The target was a DinB-like domain-containing protein from Chloroflexota.

Target sequence: MIHQLLSPAKALRTIRKTHALLVDLLRGVSQEQAETLRDGADGWSVLFVVCHLRDYEIIYRERIEAALTQERPTFTVVPNDELARRGAYAQQDLRAVLADLGSRRAELIARLEGLSDDQWRRQGIHPEQGPGTVLDMAINVGLHDVDHLEQIARCLEPLRRAEGRG

Starting minibinder sequence: DLIAALEEAQDIFDRVTDRIDSPEMTAEEVRAELEALEREVERARPDLSDEEYEEVQQYLKRVRFLVRYLRLKER

This is the structural model for those sequences.
Amino acid sequence: MIHQLLSPAKALRTIRKTHALLVDLLRGVSQEQAETLRDGADGWSVLFVVCHLRDYEIIYRERIEAALTQERPTFTVVPNDELARRGAYAQQDLRAVLADLGSRRAELIARLEGLSDDQWRRQGIHPEQGPGTVLDMAINVGLHDVDHLEQIARCLEPLRRAEGRG
Amino acid sequence: DLIAALEEAQDIFDRVTDRIDSPEMTAEEVRAELEALEREVERARPDLSDEEYEEVQQYLKRVRFLVRYLRLKER
């Protein structure tokens, strides 16, 4: 029933649009704002979230390539704080990271557009979540985007109030 | 039915995202539709597996985000 809404074409269309939403949401956001606006007092900054999204773009691409080239590979998982430490997220330039993410998203979409039906069905194994197809992974890119888009929108609420609607 | 509700959620996502600079729906219009979708999902909850419910919530998350997004853009 619900699986009828989960096609390769819909998954690809979705991740193109969630990226477009990210770009639009960050329009006009300065480097200083990205460094200081947070999801709550102890939450991630906008900059941290964008760096996280870029690193997960790399991770999703690697997992998809592994599933396409290996027989049901088991993925490794790196904790988010370790990814942030390795990537020096606090030192990153917002616009450079966003541009890198956009280039990588375009490459991911192009790669996925060329897949055969059998390739879409190939699987990899997440050590905690279990097996998933390439299609499941593409859908998860979009779901992951939406979770963090909402987070960024929460971070930006003070700007909307301060800038007024008047 | 539930499939129709999910299709409506997708249609809302498409209508807003197809014209990001000039969205076809306002924050208020999307919020009203979201509330109707949420009620329909909750009425259906007893008949859904946990897996089905989680999948439905994925579609609603996108609509929830759109309300916040549109409010950030509007006067």

All structures and binding effects described here were computed, not measured, and may be mistaken.

Predicted affinity after Q10F, R62H and R75Q improved, and this mutant became the current lead. In binder helix 1, Q10 had only grazed target R13, whereas F10 lay against target L6 and K10. In helix 3, H62 gave up the arginine's hydrogen bond to target T14 but added target L143 to its contact with V146. Loop position 75 stayed peripheral. The added ring packing probably helped, although no substitution was tested alone.

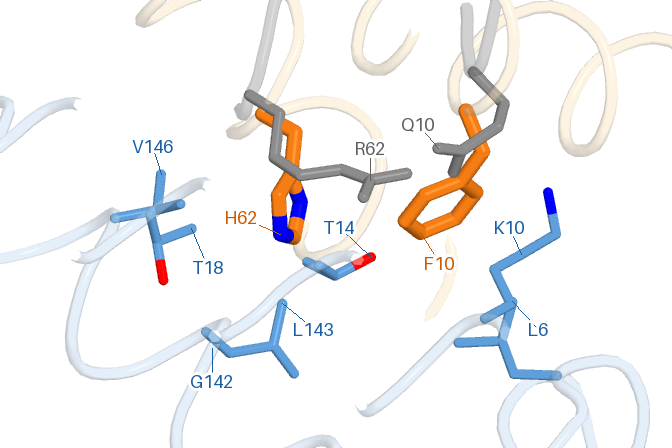
R62H and Q10F, with old side chains in gray, new ones in orange, and target residues including L6, K10, L143 and V146 in blue. Throughout, dashed lines are the polar contacts of just the one model drawn; only those that persist from model to model count as bonds in the text.

Following I20W, E55D, Q58R and L72H, the target was predicted to be bound less well than by the current lead. Binder L72, near the end of helix 3, had rested on target A153, E157 and R160; histidine met target L25 instead. The shorter D55 lost hydrogen bonds to the target's N-terminal backbone, and loop residue W20 lost target A20. A new hydrogen bond from R58 to target N140 apparently did not compensate.

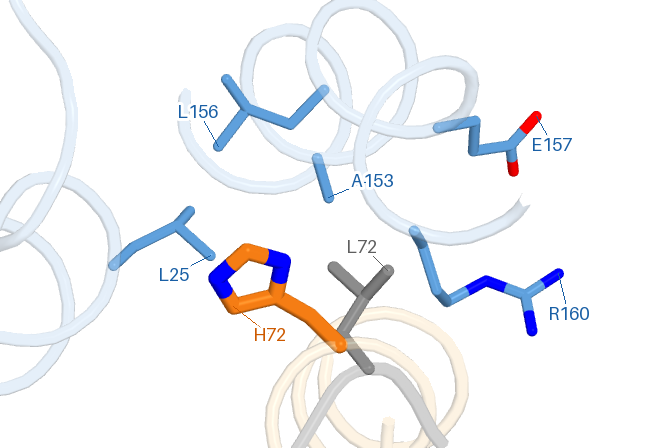
L72H beside target L25, A153, E157 and R160.

As a variant of the current lead, the E55K, R64K and L66A mutant was modelled as about equally effective, and it was not kept. K55 still touched target I2 but lost the backbone hydrogen bonds, suggesting that they were dispensable in this design. Elsewhere on helix 3, either side chain at 64 only brushed target E150, and neither at 66 made a lasting contact.

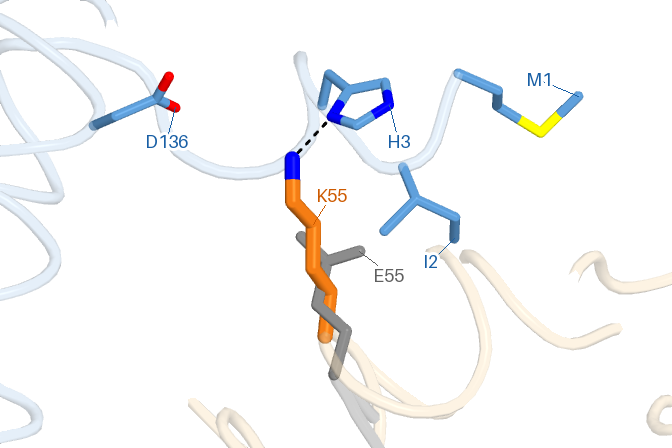
E55K near target M1, I2 and H3.

The mutant with F13V, K61E and Q75R was predicted to be a far looser binder than the current lead, and could not be placed reliably on the target. Binder F13 had covered target T14, K17 and L21, while K61 had formed a salt bridge with target D147. Valine offers much less surface, and glutamate would face a like charge, so either could have been responsible.

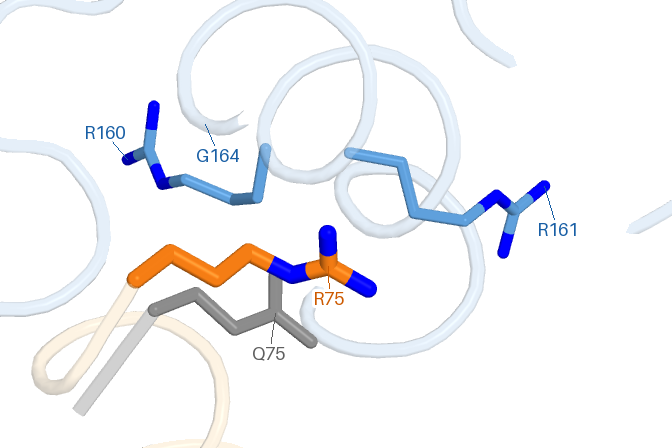
Q75R near target R160 and R161, with the mutant overlaid on the current lead's pose.

Together, E55F, V56F and L72E sharply lowered computed affinity. F55 found target I2, H3, L6 and I139, but F56 lost the valine's contact with target I2. E72 made a salt bridge with target R160 while leaving A153 and E157, and binder F13 and I20 both came away from target L21. The new contacts seemed a poor exchange for the lost packing.

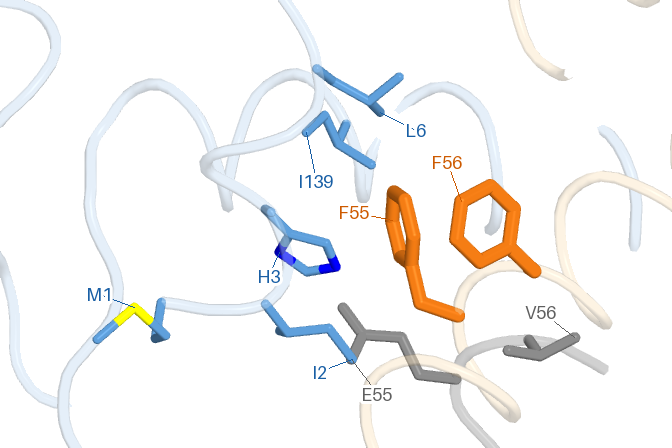
E55F and V56F with target I2, H3, L6 and I139.

Expected affinity after T17I, E55Y and K61G was greatly reduced, and no dependable complex emerged. In the current lead, T17 sat against target K17 and L21, and E55 held the target's N-terminus. Glycine at 61 removed the charge that paired with target D147 and may also have destabilized helix 3, but these effects could not be separated.

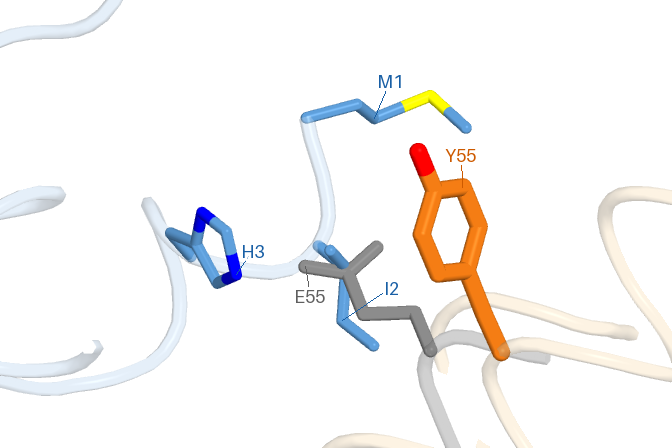
E55Y alongside target M1, I2 and H3.

Following F10W, T17D, D18E and H62F, modelled binding was far worse than for the current lead. W10 kept the same partners, and F62 added target T14 and G142. On helix 1, D17 gained a salt bridge to target K17, but binder positions 14 and 18 both lost theirs. Crowding a third acid around one lysine may have upset a useful arrangement.

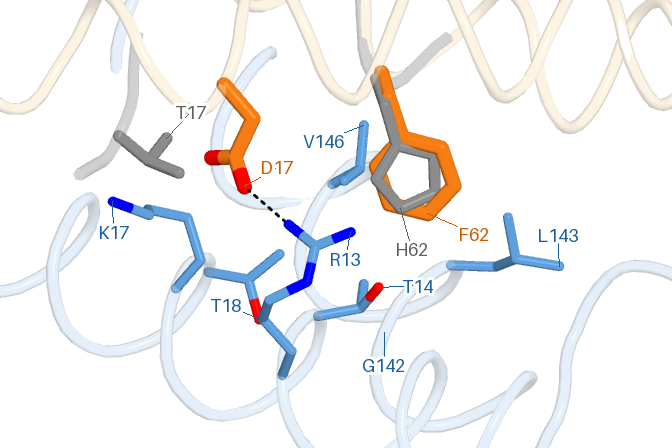
H62F and T17D among target T14, K17, G142, L143 and V146.

The variant carrying F10R, T17D, E55D and Y59N was a much weaker binder by prediction, and it adopted a different pose. Binder F10 had contacted target L6 and K10, and Y59 target I2, H3, L6 and I139. Both replacements lay against target L5 instead, D55 had no stable partner, and D17 paired with target R13. Removing two rings around target L6 plausibly cost more than N59 recovered through backbone hydrogen bonds.

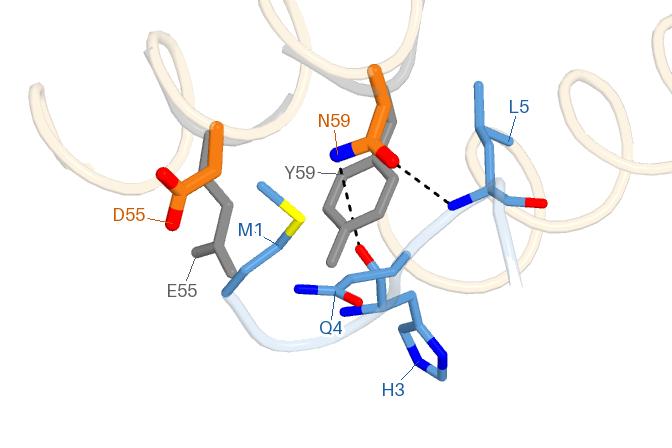
Y59N and E55D near target M1, H3, Q4 and L5, with the old binder superimposed on the new pose.

With F65R, R68A and L72Y, the resulting binder was predicted to hold the target far more loosely. F65 had lain across target L21, L25, L149 and E150, a largely hydrophobic patch; arginine left the leucines and paired with target D147. A68 lost salt bridges to target E150 and E157, and Y72 traded target E157 for L25. The pose shifted, consistent with helix 3 having lost its anchors.

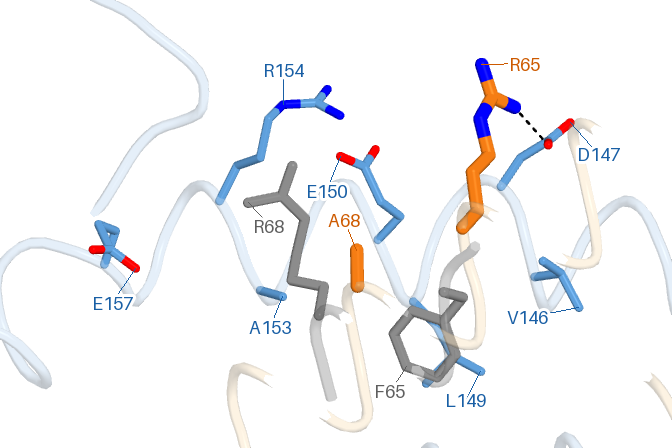
F65R and R68A facing target D147, L149, E150 and E157.

Introducing D14E, E51N and Y69W raised predicted affinity, and all three were carried forward. W69, on helix 3, kept the tyrosine's contacts with target L21 and D24, including the hydrogen bond to D24. E14 retained the salt bridge to target R13 but not the one to K17, and position 51 had no consistent partner. The larger ring may have buried more surface, but the contacts did not explain the gain.

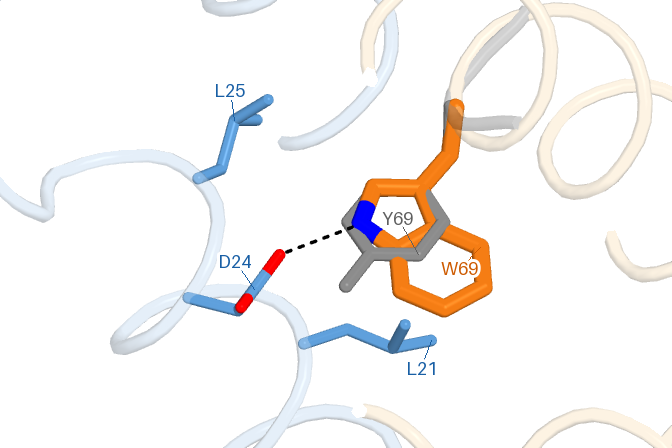
Y69W next to target L21, D24 and L25.

Computed affinity after L2I, L6V, Q58D and Y59Q improved, making this mutant the current lead. At the start of helix 1, I2 now joined V6 against target L5. On helix 3, D58 stayed on target L143 and gained a hydrogen bond to target H3, while Q59 kept target L6. Several contacts with target I2 disappeared, as binder E54 reached target M1 and E55 bonded to the backbone of target Q4. The smaller side chains perhaps let the target's N-terminal loop settle more favorably.

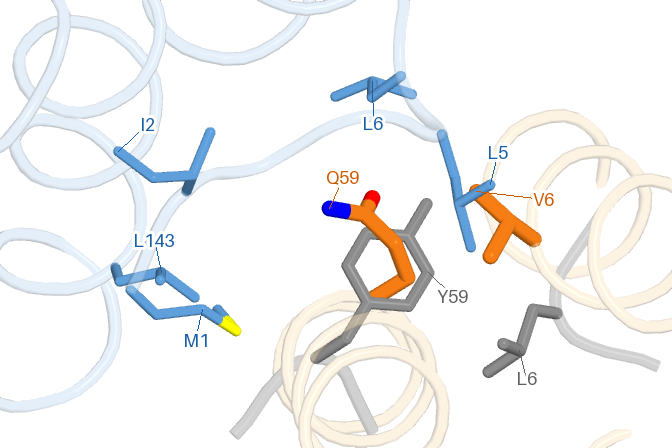
Y59Q and L6V with target M1, I2, L5, L6 and L143.

Following D58L, Q59W and L72V, the target was expected to be bound far less well than by the current lead. L58 still met target L143 but could not hydrogen-bond to target H3, while W59 added target T14. V72 reached only target R160, probably being too short to span A153 and E157 as well. Binder I2 and E54 also lost their hold on the target's N-terminal loop.

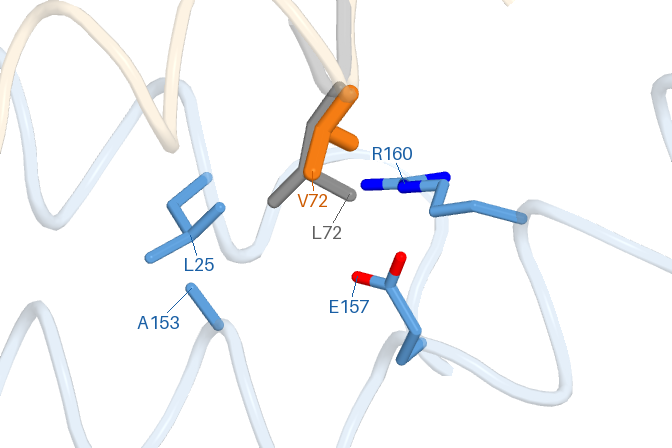
L72V opposite target A153, E157 and R160.

As a variant of the current lead, the E7S, E14W, D58I and L72W mutant was a weaker binder in the model. W14 exchanged the salt bridge with target R13 for packing on K10 and R13 and a hydrogen bond to target T14. I58 lost the bond to target H3, W72 swapped target A153 and E157 for L25, and position 7 remained marginal. Extra hydrophobic bulk apparently did not make up for the lost interactions.

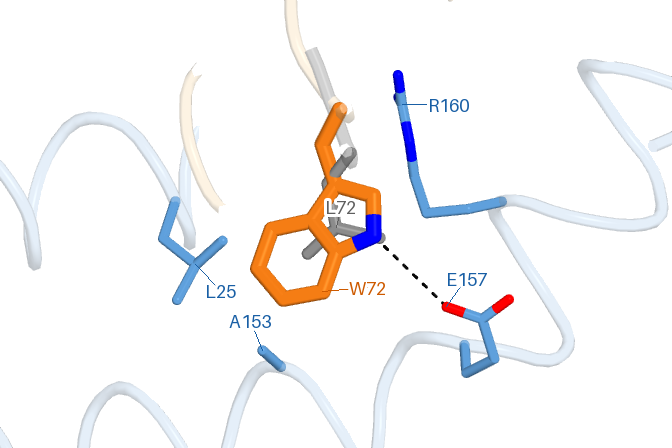
L72W among target L25, A153, E157 and R160.

The combination of E14W, D18E, E55W and L66M gave a far looser predicted binder with no trustworthy pose. Binder E14 and D18 had paired with target R13 and K17, and L66 had touched target L21. E55 had bonded to the backbone of target Q4 and L5, where tryptophan may have been too bulky, although the cause remained uncertain.

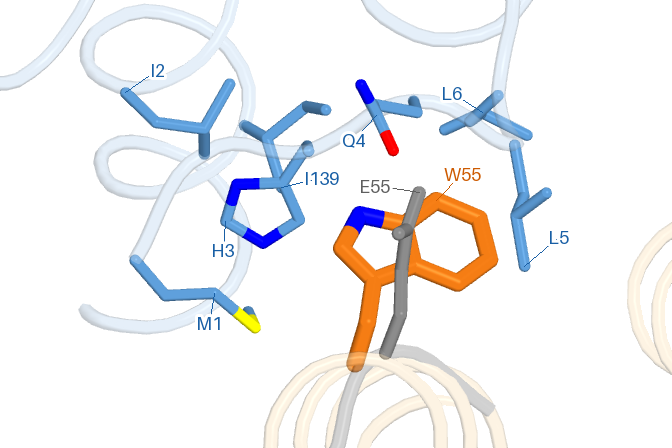
E55W near target M1, H3, Q4 and L5, with the mutant placed on the current lead's pose.

Making E7L, E54F and E55N lowered modelled affinity steeply and left the binding mode unresolved. E7 had hardly reached target K10, whereas E54 and E55 both lay against the target's N-terminal loop. Disturbing that pair was the likelier explanation, though an earlier design had tolerated lysine at 55.

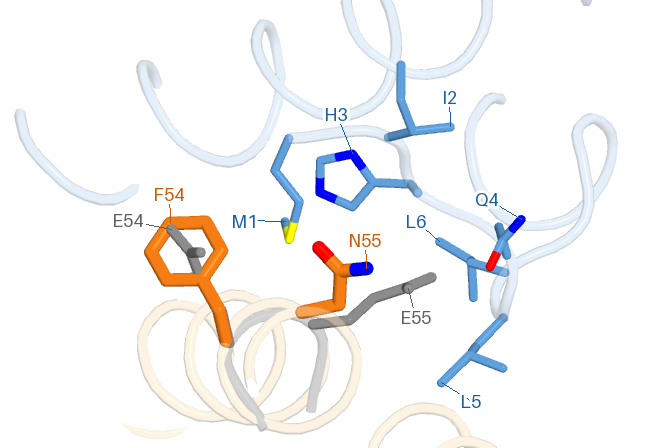
E55N and E54F beside target residues M1 to L6, with the mutant overlaid on the current lead's pose.

Predicted affinity after E14Q, E54R and F65D fell greatly, and the mutant had no well-defined position on the target. F65 had covered target L21, V146, L149 and E150. Aspartate would put a small charged group on this mostly nonpolar surface, close to target acids, which made it a likely cause. Neutralizing E14, the partner of target R13, or reversing the charge at 54 could also have contributed.

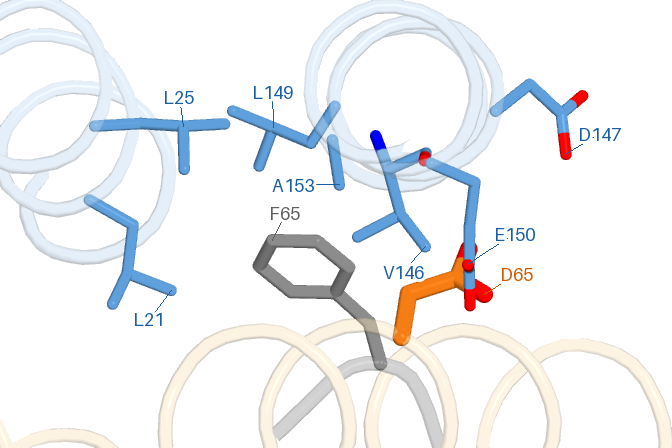
F65D near target L21, V146, L149 and E150, with the mutant superimposed on the current lead's pose.

Following F10R, E14D and K61W, computed binding was far worse than for the current lead. R10 hydrogen-bonded to target T14 but gave up the ring's packing on target L6, K10 and R13. D14 switched from target R13 to K17, and W61 lost the salt bridge to target D147 and scarcely met V146. Because earlier leads had carried D14, the other two substitutions were the stronger suspects.

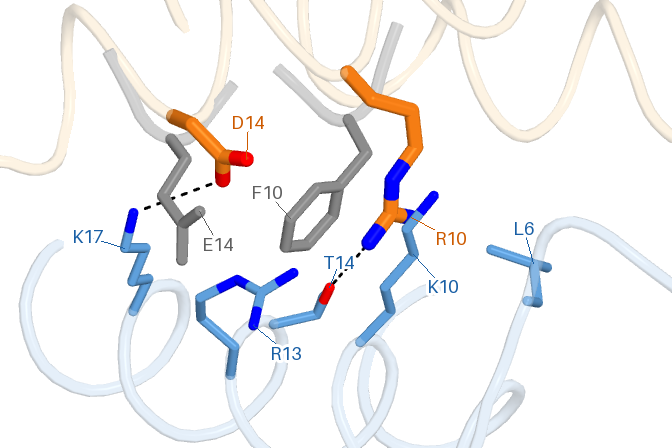
F10R and E14D with target L6, K10, R13, T14 and K17.

The best design overall combined L2I, L6V, Q10F, D14E, E51N, Q58D, Y59Q, R62H, Y69W and R75Q. It was predicted to bind far better than the starting minibinder, with a confidently modelled interface.

Final sequence: DIIAAVEEAFDIFERVTDRIDSPEMTAEEVRAELEALEREVERARPDLSDNEYEEVQDQLKHVRFLVRWLRLKEQ

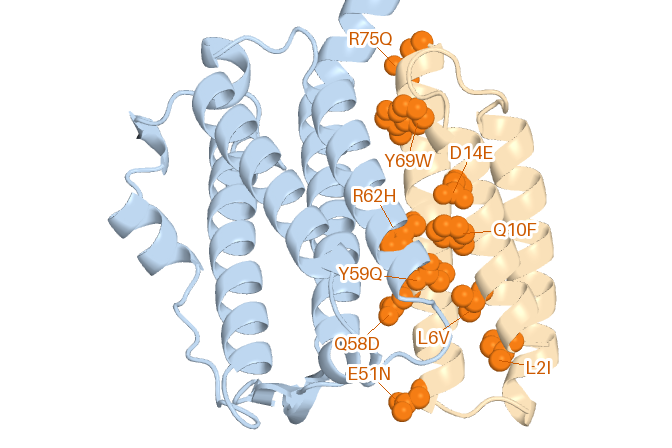
The final complex, with the target in pale blue, the binder in pale orange and side chains that differ from the start as orange spheres.

The predictions favored a hydrophobic center flanked by matched charges, although substitutions always came in groups, so each position's preference was inferred. On binder helix 1, they favored phenylalanine at 10 against target L6 and K10, and at 13 against target T14 and K17. Acids at 14 and 18 paired with target R13 and K17, with an uncharged threonine at 17. On helix 3, they favored H62 against target L143 and V146, F65 over target L21 and L149, and an aromatic hydrogen-bond donor at 69 for target D24. Binder K61 and R68 matched target D147, E150 and E157, and leucine at 72 fitted against target A153. Around the target's N-terminal loop, the preferred set was aliphatic residues at binder positions 2 and 6 with polar E55, D58 and Q59.

The predictions disfavored mutants that put a charge at binder position 10 or 65, shrank F13, added an acid at 17 or placed an aromatic ring at 55. Every mutant that replaced K61 or L72 also fared worse. A new salt bridge or hydrogen bond was generally not enough when established hydrophobic packing was lost along the way.